Our target is a DUF5655 domain-containing protein, named for a domain of unknown function, and the sequence we use may cover just one domain of it. The site is a largely helical surface, rich in alanine and other nonpolar residues, with charged side chains and a short strand around its edges.

Here is the target: MNLQASGAADCVEARWQRLPTTWRLMHERGGSPVLSRGVLALIEAASAEPSLRRLYPFTTRFTLWFSARTSHPFEVVAPAVEPLPGGRFQVLSPTRKRVIGEADTARAAVALVVAGLAQAPYSDPDSDPDADSDPDA

And here is the starting binder, a nanobody: QVQLQESGGGLVQPGGSLRLSCAASGDISSLHLLGWYRQSPGKQRELVATIRSDGVAAHVYSVKGRFTISRENAKNAWYLQMNSLKPEDTGVYYCHALDDSDRNSWGQGTQVTVSS

Structure prediction before any mutation:
Amino acid sequence: MNLQASGAADCVEARWQRLPTTWRLMHERGGSPVLSRGVLALIEAASAEPSLRRLYPFTTRFTLWFSARTSHPFEVVAPAVEPLPGGRFQVLSPTRKRVIGEADTARAAVALVVAGLAQAPYSDPDSDPDADSDPDA
Amino acid sequence: QVQLQESGGGLVQPGGSLRLSCAASGDISSLHLLGWYRQSPGKQRELVATIRSDGVAAHVYSVKGRFTISRENAKNAWYLQMNSLKPEDTGVYYCHALDDSDRNSWGQGTQVTVSS
């Protein structure tokens, strides 16, 4: 029985299964339907990317992040992504200090996230986002 | 691993156009994500544009509206059409591919120089 590999992989998989449900509920209850629908679209697009599927997804407000760790402190290893009020999407450095790009669809935005993960090691000095804000709670 | 080679770089005046090509040594239809990156003098290598196997393309903010990535699976190639070039676009441009096992392949780069 591969408890170590099974345990970490099971945690990541459970998170990918649970996170869309969390955001459907927030969409139904929230006053920001464009933004909450946007986050859900980003989660669904990202879940289809093998390189992101291996990472632990979490959200702060309307920003989707990808961590190499399944518990605090999170270790953000890919660009972050968020919907914009106009229905487009913005891709940010892991620290949110730089805008990498914008896209008209969640799938296009996620393609930028995947491409950003493929770059040489990212060394943004402020790469530790506020993990206490995870709305999965 | 697939081998990648860029072509189409060169010297161009501001406002001009160039088309970069990336030729792959093998079938690109199995490559999940294809891309172009650049490294400007004094800066880190940065993403320019990507295109997925299903044809969905995305471009970084600084080149949106001026650059267009495209792919041609039958020729095992993808392209970056660069219009309205600016001195800030000067740099070495690299093609990139990501396969289904998350393995990266990089070209050796082609110089683009936009003289003011």
């Amino acid at each position: 029985m591969n408890l170590q590999a099974s345990g970490a992989a099971d945690c990541v998989e459970a998170r990918w299964q649970r996170l869309p449900t969390t955001w459907r509920l927030m969409h139904e209850r929230g006053g920001s339907p464009v933004l909450s629908r946007g986050v859900l679209a980003l989660i669904e697009a990202a879940s289809a990317e093998p390189s992101l599927r291996r990472l632990y997804p979490f959200t702060t407000r309307f920003t989707l992040w990808f961590s190499a760790r399944t518990s605090h402190p999170f270790e953000v290893v890919a660009p972050a992504v968020e919907p914009l009020p106009g229905g487009r999407f913005q891709v940010l450095s892991p620290t949110r200090k730089r805008v990498i790009g914008e896209a008209d669809t969640a799938r296009a935005a996620v393609a930028l996230v995947v491409a950003g993960l493929a770059q040489a090691p990212y060394s943004d000095p402020d790469s530790d986002p506020d993990a206490d804000s995870d709305p999965d709670a | 691993q697939v081998q990648l080679q860029e072509s189409g770089g060169g010297l161009v005046q501001p406002g001009g156009s160039l088309r970069l090509s990336c030729a792959a040594s093998g079938d690109i239809s199995s490559l999940h994500l294809l891309g172009w990156y650049r490294q400007s003098p004094g800066k880190q290598r940065e993403l320019v544009a990507t295109i997925r196997s299903d044809g969905v393309a995305a471009h970084v903010y600084s080149v949106k509206g001026r650059f267009t990535i495209s792919r041609e699976n039958a020729k095992n190639a993808w392209y970056l059409q660069m219009n309205s070039l600016k001195p800030e676009d000067t740099g070495v441009y690299y093609c990139h591919a990501l396969d289904d096992s998350d393995r990266n392949s990089w070209g050796q780069g082609t110089q683009v120089t936009v003289s003011s």

We number each chain sequentially, without an antibody numbering scheme. Every structure and outcome here is computed: a predicted interface decides how each mutant fares, and nothing has been measured in the lab.

At the outset, the binder's L33, Y37, L47, T50, V56 and A58 lie against the target helix running from R107 to A118. The binder's H32 and R52 meet target E49, its D54 pairs with target R107, and its D102 pairs with target R54. Each mutant is compared with the best design so far, which we will call the incumbent.

We begin in CDR1. Due to L33R, the predicted interaction is severely undermined. The binder's leucine rests against target V114 and A115, and with arginine there the model cannot place the binder reliably. A likely reading is that a long, positively charged side chain is hard to accommodate against this nonpolar part of the helix. We keep the starting design.

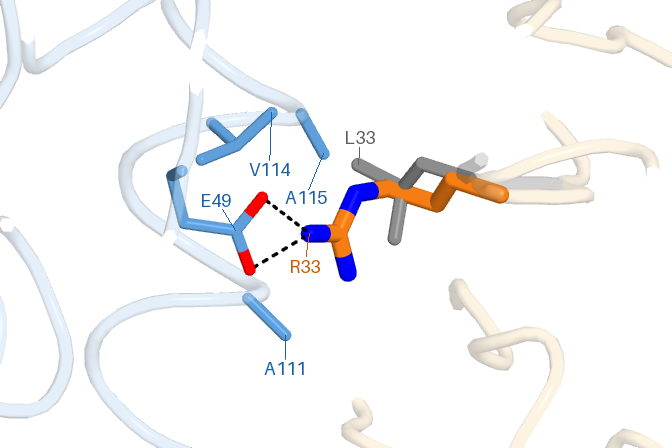
L33R beside target E49, A111, V114 and A115, with the old side chain in gray, the new one in orange and the target's residues in blue. In every panel, a dashed line is a polar contact in that particular model; a bond that most other predictions lack is treated as absent in the text.

Carrying A58L, the binder is predicted to bind far worse than the incumbent. This CDR2 alanine sits against target A108 and L112, and the leucine mutant has no trustworthy binding pose. Leucine suits a nonpolar surface chemically, but it needs room, and where a methyl group already reaches the target there is probably little to spare.

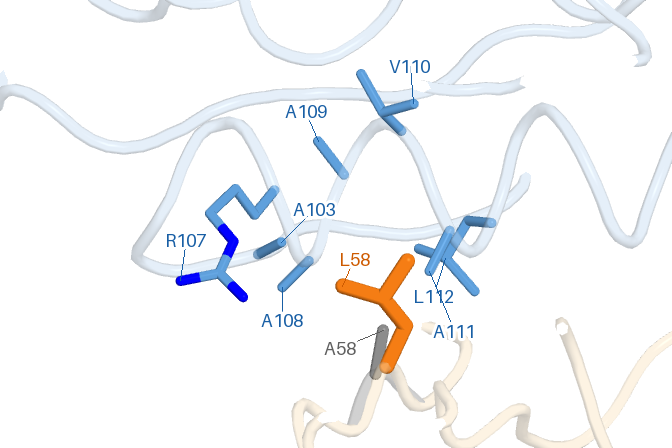
A58L, laid onto the earlier design's pose, near target R107, A108, A111 and L112.

With L33I applied, binding to the target is presumably reduced. Leucine's packing on target V114 and A115 gives way to an uncertain pose. The two side chains are equal in size and similarly hydrophobic, so shape is the natural suspect: isoleucine branches at the beta carbon, putting bulk right beside the backbone.

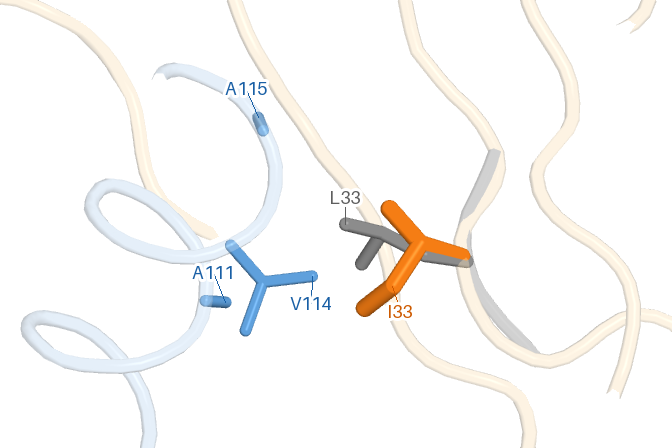
L33I, laid onto the earlier design's pose, next to target A111, V114 and A115.

L33S leaves the binder's predicted hold on the target about as it was. Serine only grazes target V114 and A115. Elsewhere, the binder's T50 gains contact with target L112, while its H32 loses both its hydrogen bond and its packing with target E49. So leucine's packing appears dispensable, and a small polar residue is tolerated. With no clear gain, though, the incumbent stays.

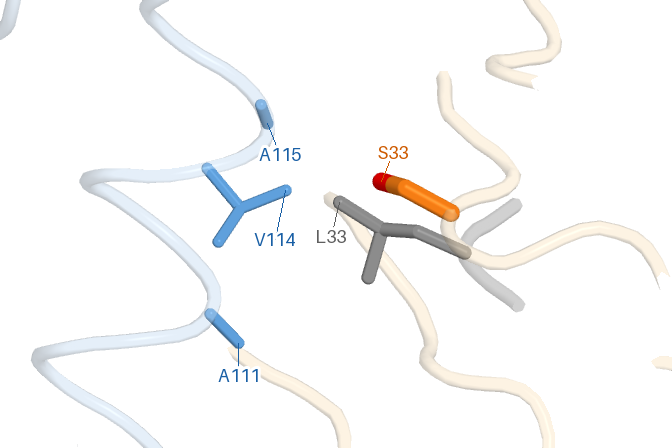
L33S with target A111, V114 and A115.

Over in CDR3, due to L98W, the modelled interaction is undermined. The binder's leucine makes only glancing contact with target V114, and we might imagine a larger residue closing the gap. With tryptophan, however, no dependable pose emerges. Perhaps the rigid indole ring does not fit the space available, although the contacts cannot confirm that.

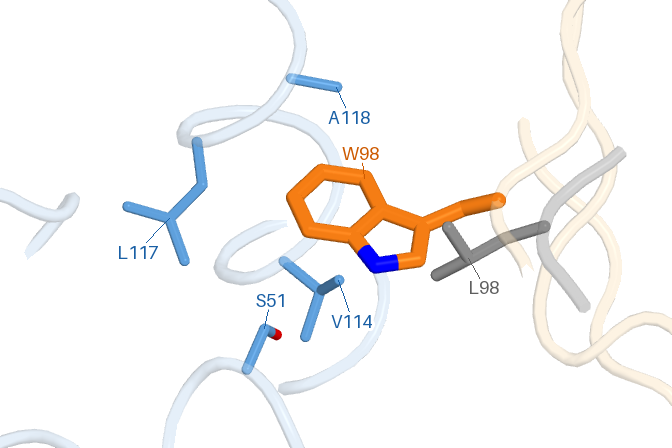
L98W near target S51, V114, L117 and A118.

Carrying A58G, the binder is expected to bind far worse than the incumbent. Glycine removes the methyl group that touches target A108 and L112, and the model no longer settles on a pose. It also makes the backbone more flexible. Taken with the leucine mutant, this suggests a snug fit that alanine is just the size to fill.

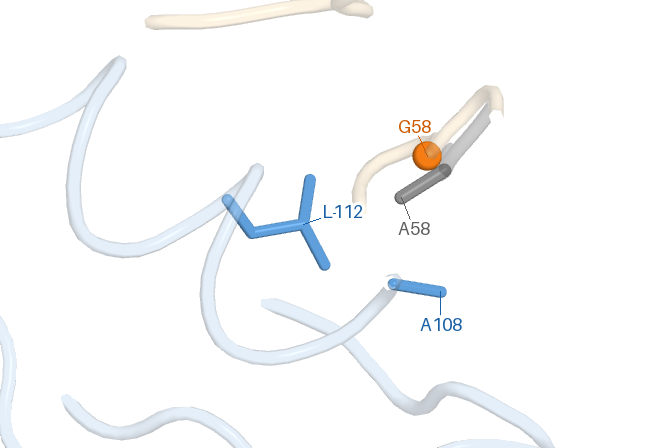
A58G opposite target A108 and L112.

With D102V applied, binding is presumably much enhanced. The CDR3 aspartate touches target S51 and forms a salt bridge with target R54. Valine gives up the salt bridge, but packs against P50, S51 and R54, and the binder's T50 picks up target L112. An exposed salt bridge often earns little, because water solvates both partners well. Covering the proline ring and its neighbours with a nonpolar group is plausibly worth more. This mutant becomes the incumbent.

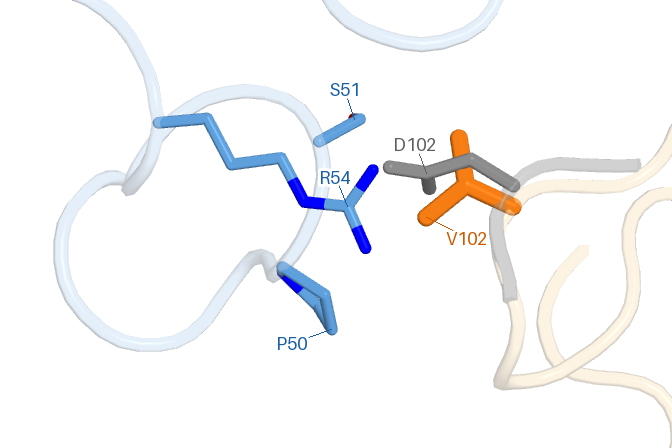
D102V against target P50, S51 and R54.

H96V leaves the predicted hold far looser than the incumbent's. This histidine, at the base of CDR3, only brushes target A118, yet the valine mutant cannot be placed with confidence. So faint a contact does not explain the loss. The histidine may matter more for the binder's own shape.

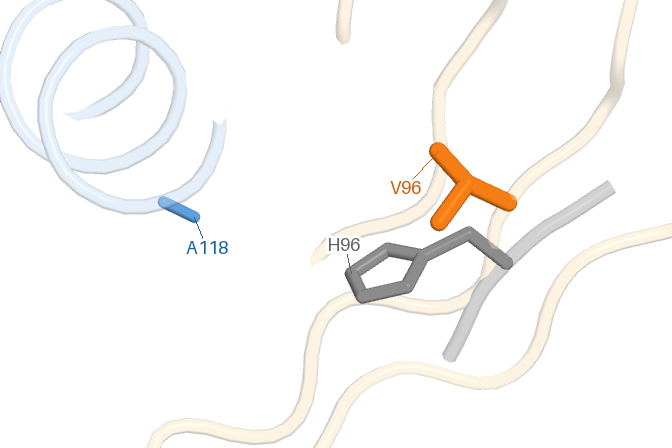
H96V near target A118.

Due to L33I, now made on the design carrying V102, the predicted interaction is severely undermined. Again leucine's contacts with target V114 and A115 give way to an unreliable pose. Seeing this in both backgrounds suggests a poor local fit, which the gain in CDR3 does not rescue.

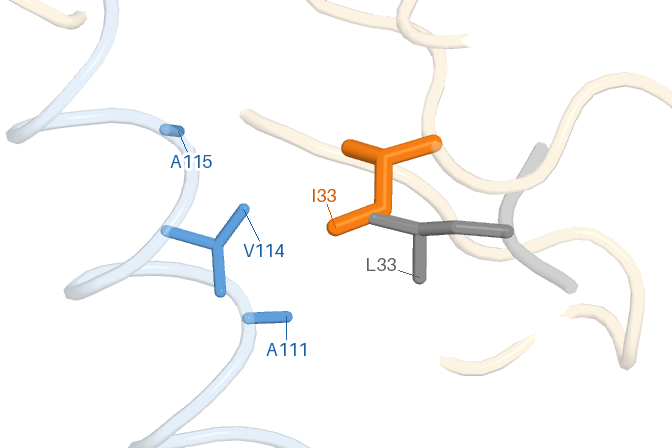
L33I beside target A111, V114 and A115.

Carrying H32L, the binder is modelled as binding far worse than the incumbent. The CDR1 histidine lies against target E49 and hydrogen-bonds to it, whereas the leucine mutant yields no credible pose. Leucine offers a carboxylate no polar partner, which may be the trouble. But remember that L33S loses this hydrogen bond at little net cost, so the bond alone is probably not the whole explanation.

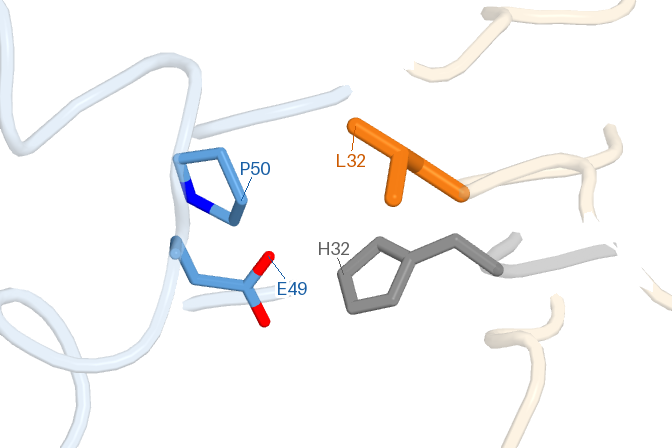
H32L with target E49 and P50.

With L33V applied, binding is presumably much reduced. The packing on target V114 and A115 is again replaced by an uncertain pose. Being smaller than leucine is unlikely to be the problem, since serine is tolerated. What valine shares with isoleucine is the beta branch, which strengthens our suspicion about bulk near the backbone.

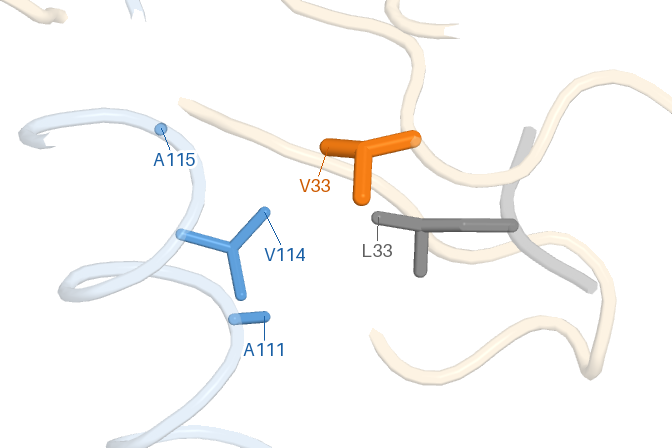
L33V next to target A111, V114 and A115.

T50M leaves the computed hold far looser than the incumbent's. In the incumbent, this CDR2 threonine nestles against target A111, L112 and A115; with methionine, the model finds no convincing arrangement. Alanines let a binder come very close to a helix, so a longer side chain may simply push the two surfaces apart.

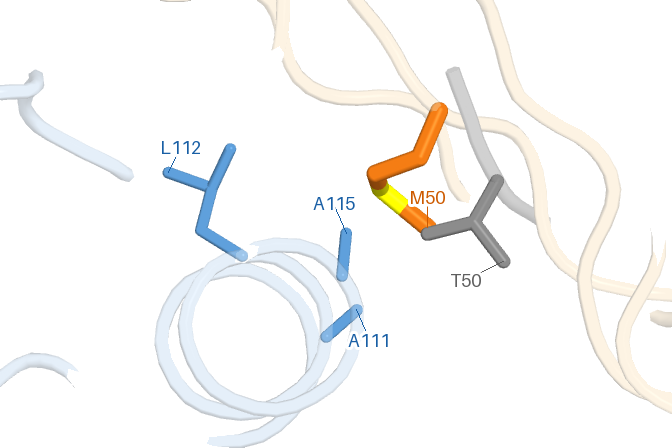
T50M facing target A111, L112 and A115.

Due to V102S, the predicted interaction is undermined. Serine makes a hydrogen bond to target R54, but gives up valine's packing on P50, S51 and R54. Both aspartate and serine offer that arginine a polar partner, and both rank below valine. We can infer that this patch rewards nonpolar coverage, and V102 stays.

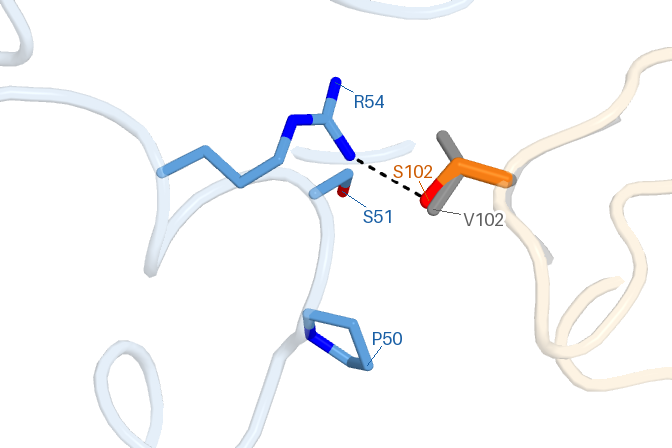
V102S with target P50, S51 and R54.

Carrying R52T, the binder is predicted to bind better than the incumbent. The CDR2 arginine forms a salt bridge with target E49 and packs on A111, but it also sits close to the positive charge of target R107. Threonine makes only light contact with R107 and A111. Relief of that repulsion, perhaps with less crowding, seems to outweigh the lost salt bridge. We carry T52 forward alongside V102.

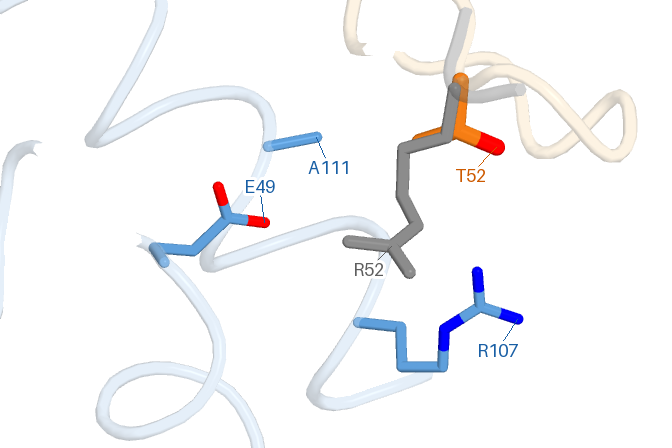
R52T among target E49, R107 and A111.

With H96P applied, binding is presumably much reduced. Histidine's faint touch on target A118 is gone, and proline makes no consistent contact. The binder's L98 gains target A115, but its T50 loses target L112, and its V102 loses target P50 and S51. Changes this widespread suggest a shift in CDR3 or in how the binder sits. Since valine also fares badly here, histidine may have a supporting role that neither replacement fills.

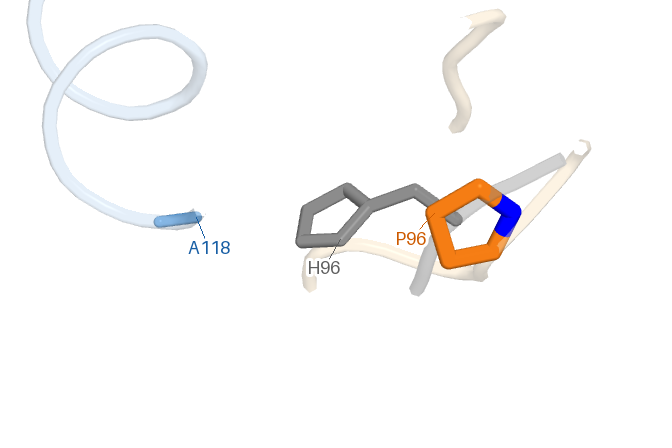
H96P near target A118.

L33Q leaves the predicted hold tighter than the incumbent's. Where leucine packs on target V114 and A115, glutamine packs on A111 and V114 and hydrogen-bonds to the backbone of A111. The binder's H32 loses its packing on target E49 but keeps its hydrogen bond. Glutamine plausibly fits because it has no beta branch, carries no charge, and can reach the helix backbone with its amide. We keep it.

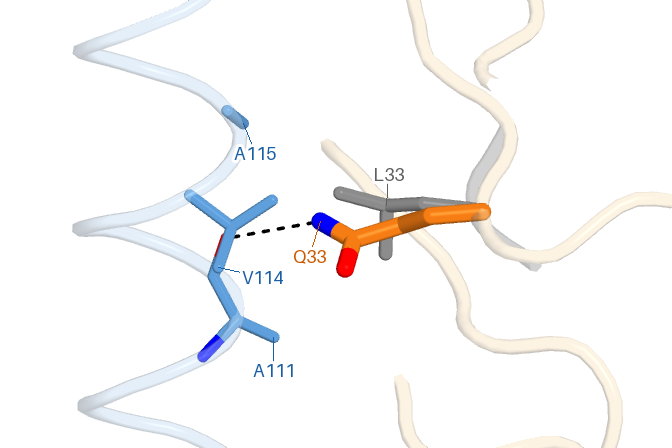
L33Q against target A111, V114 and A115.

That gives us the best design overall, carrying L33Q, R52T and D102V. Its modelled interface is confident, and it is predicted to bind far better than the starting design.

Here is its sequence: QVQLQESGGGLVQPGGSLRLSCAASGDISSLHQLGWYRQSPGKQRELVATITSDGVAAHVYSVKGRFTISRENAKNAWYLQMNSLKPEDTGVYYCHALDDSVRNSWGQGTQVTVSS

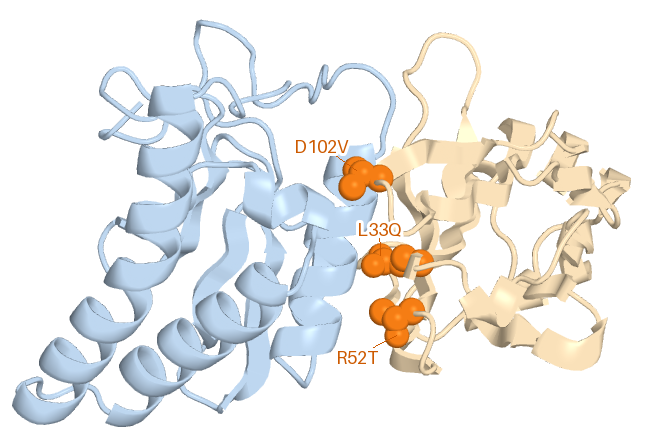
The whole final complex, with the target in pale blue, the binder in pale orange and the side chains that differ from the start as orange spheres.

So what does this target want? Along its central helix, the predictions favor a close fit with compact side chains: the binder's T50 against target A111, L112 and A115, and its A58 against A108 and L112. Avoid extra bulk at either position, and glycine at 58. At binder position 33, they favor neutral glutamine reaching the backbone of target A111. Leucine and serine are workable, while arginine and the beta-branched isoleucine and valine are best avoided.

At the edges, the predictions favor nonpolar valine at binder position 102, covering target P50 and S51, over a polar partner for R54. At binder position 52, they prefer a small neutral residue to a positive charge near target R107. They also favor keeping the binder's H32 beside target E49, and leaving its H96 and L98 in place, however little those two seem to touch.

The binder's Y37, L47, D54, V56 and Y61 also carry the modelled interface, including the D54 salt bridge with target R107 and the Y61 backbone hydrogen bond with target I100, though no mutant tests them. Overall, the predictions favor snug, mostly uncharged contacts with this target, with each charge judged against all of its neighbours.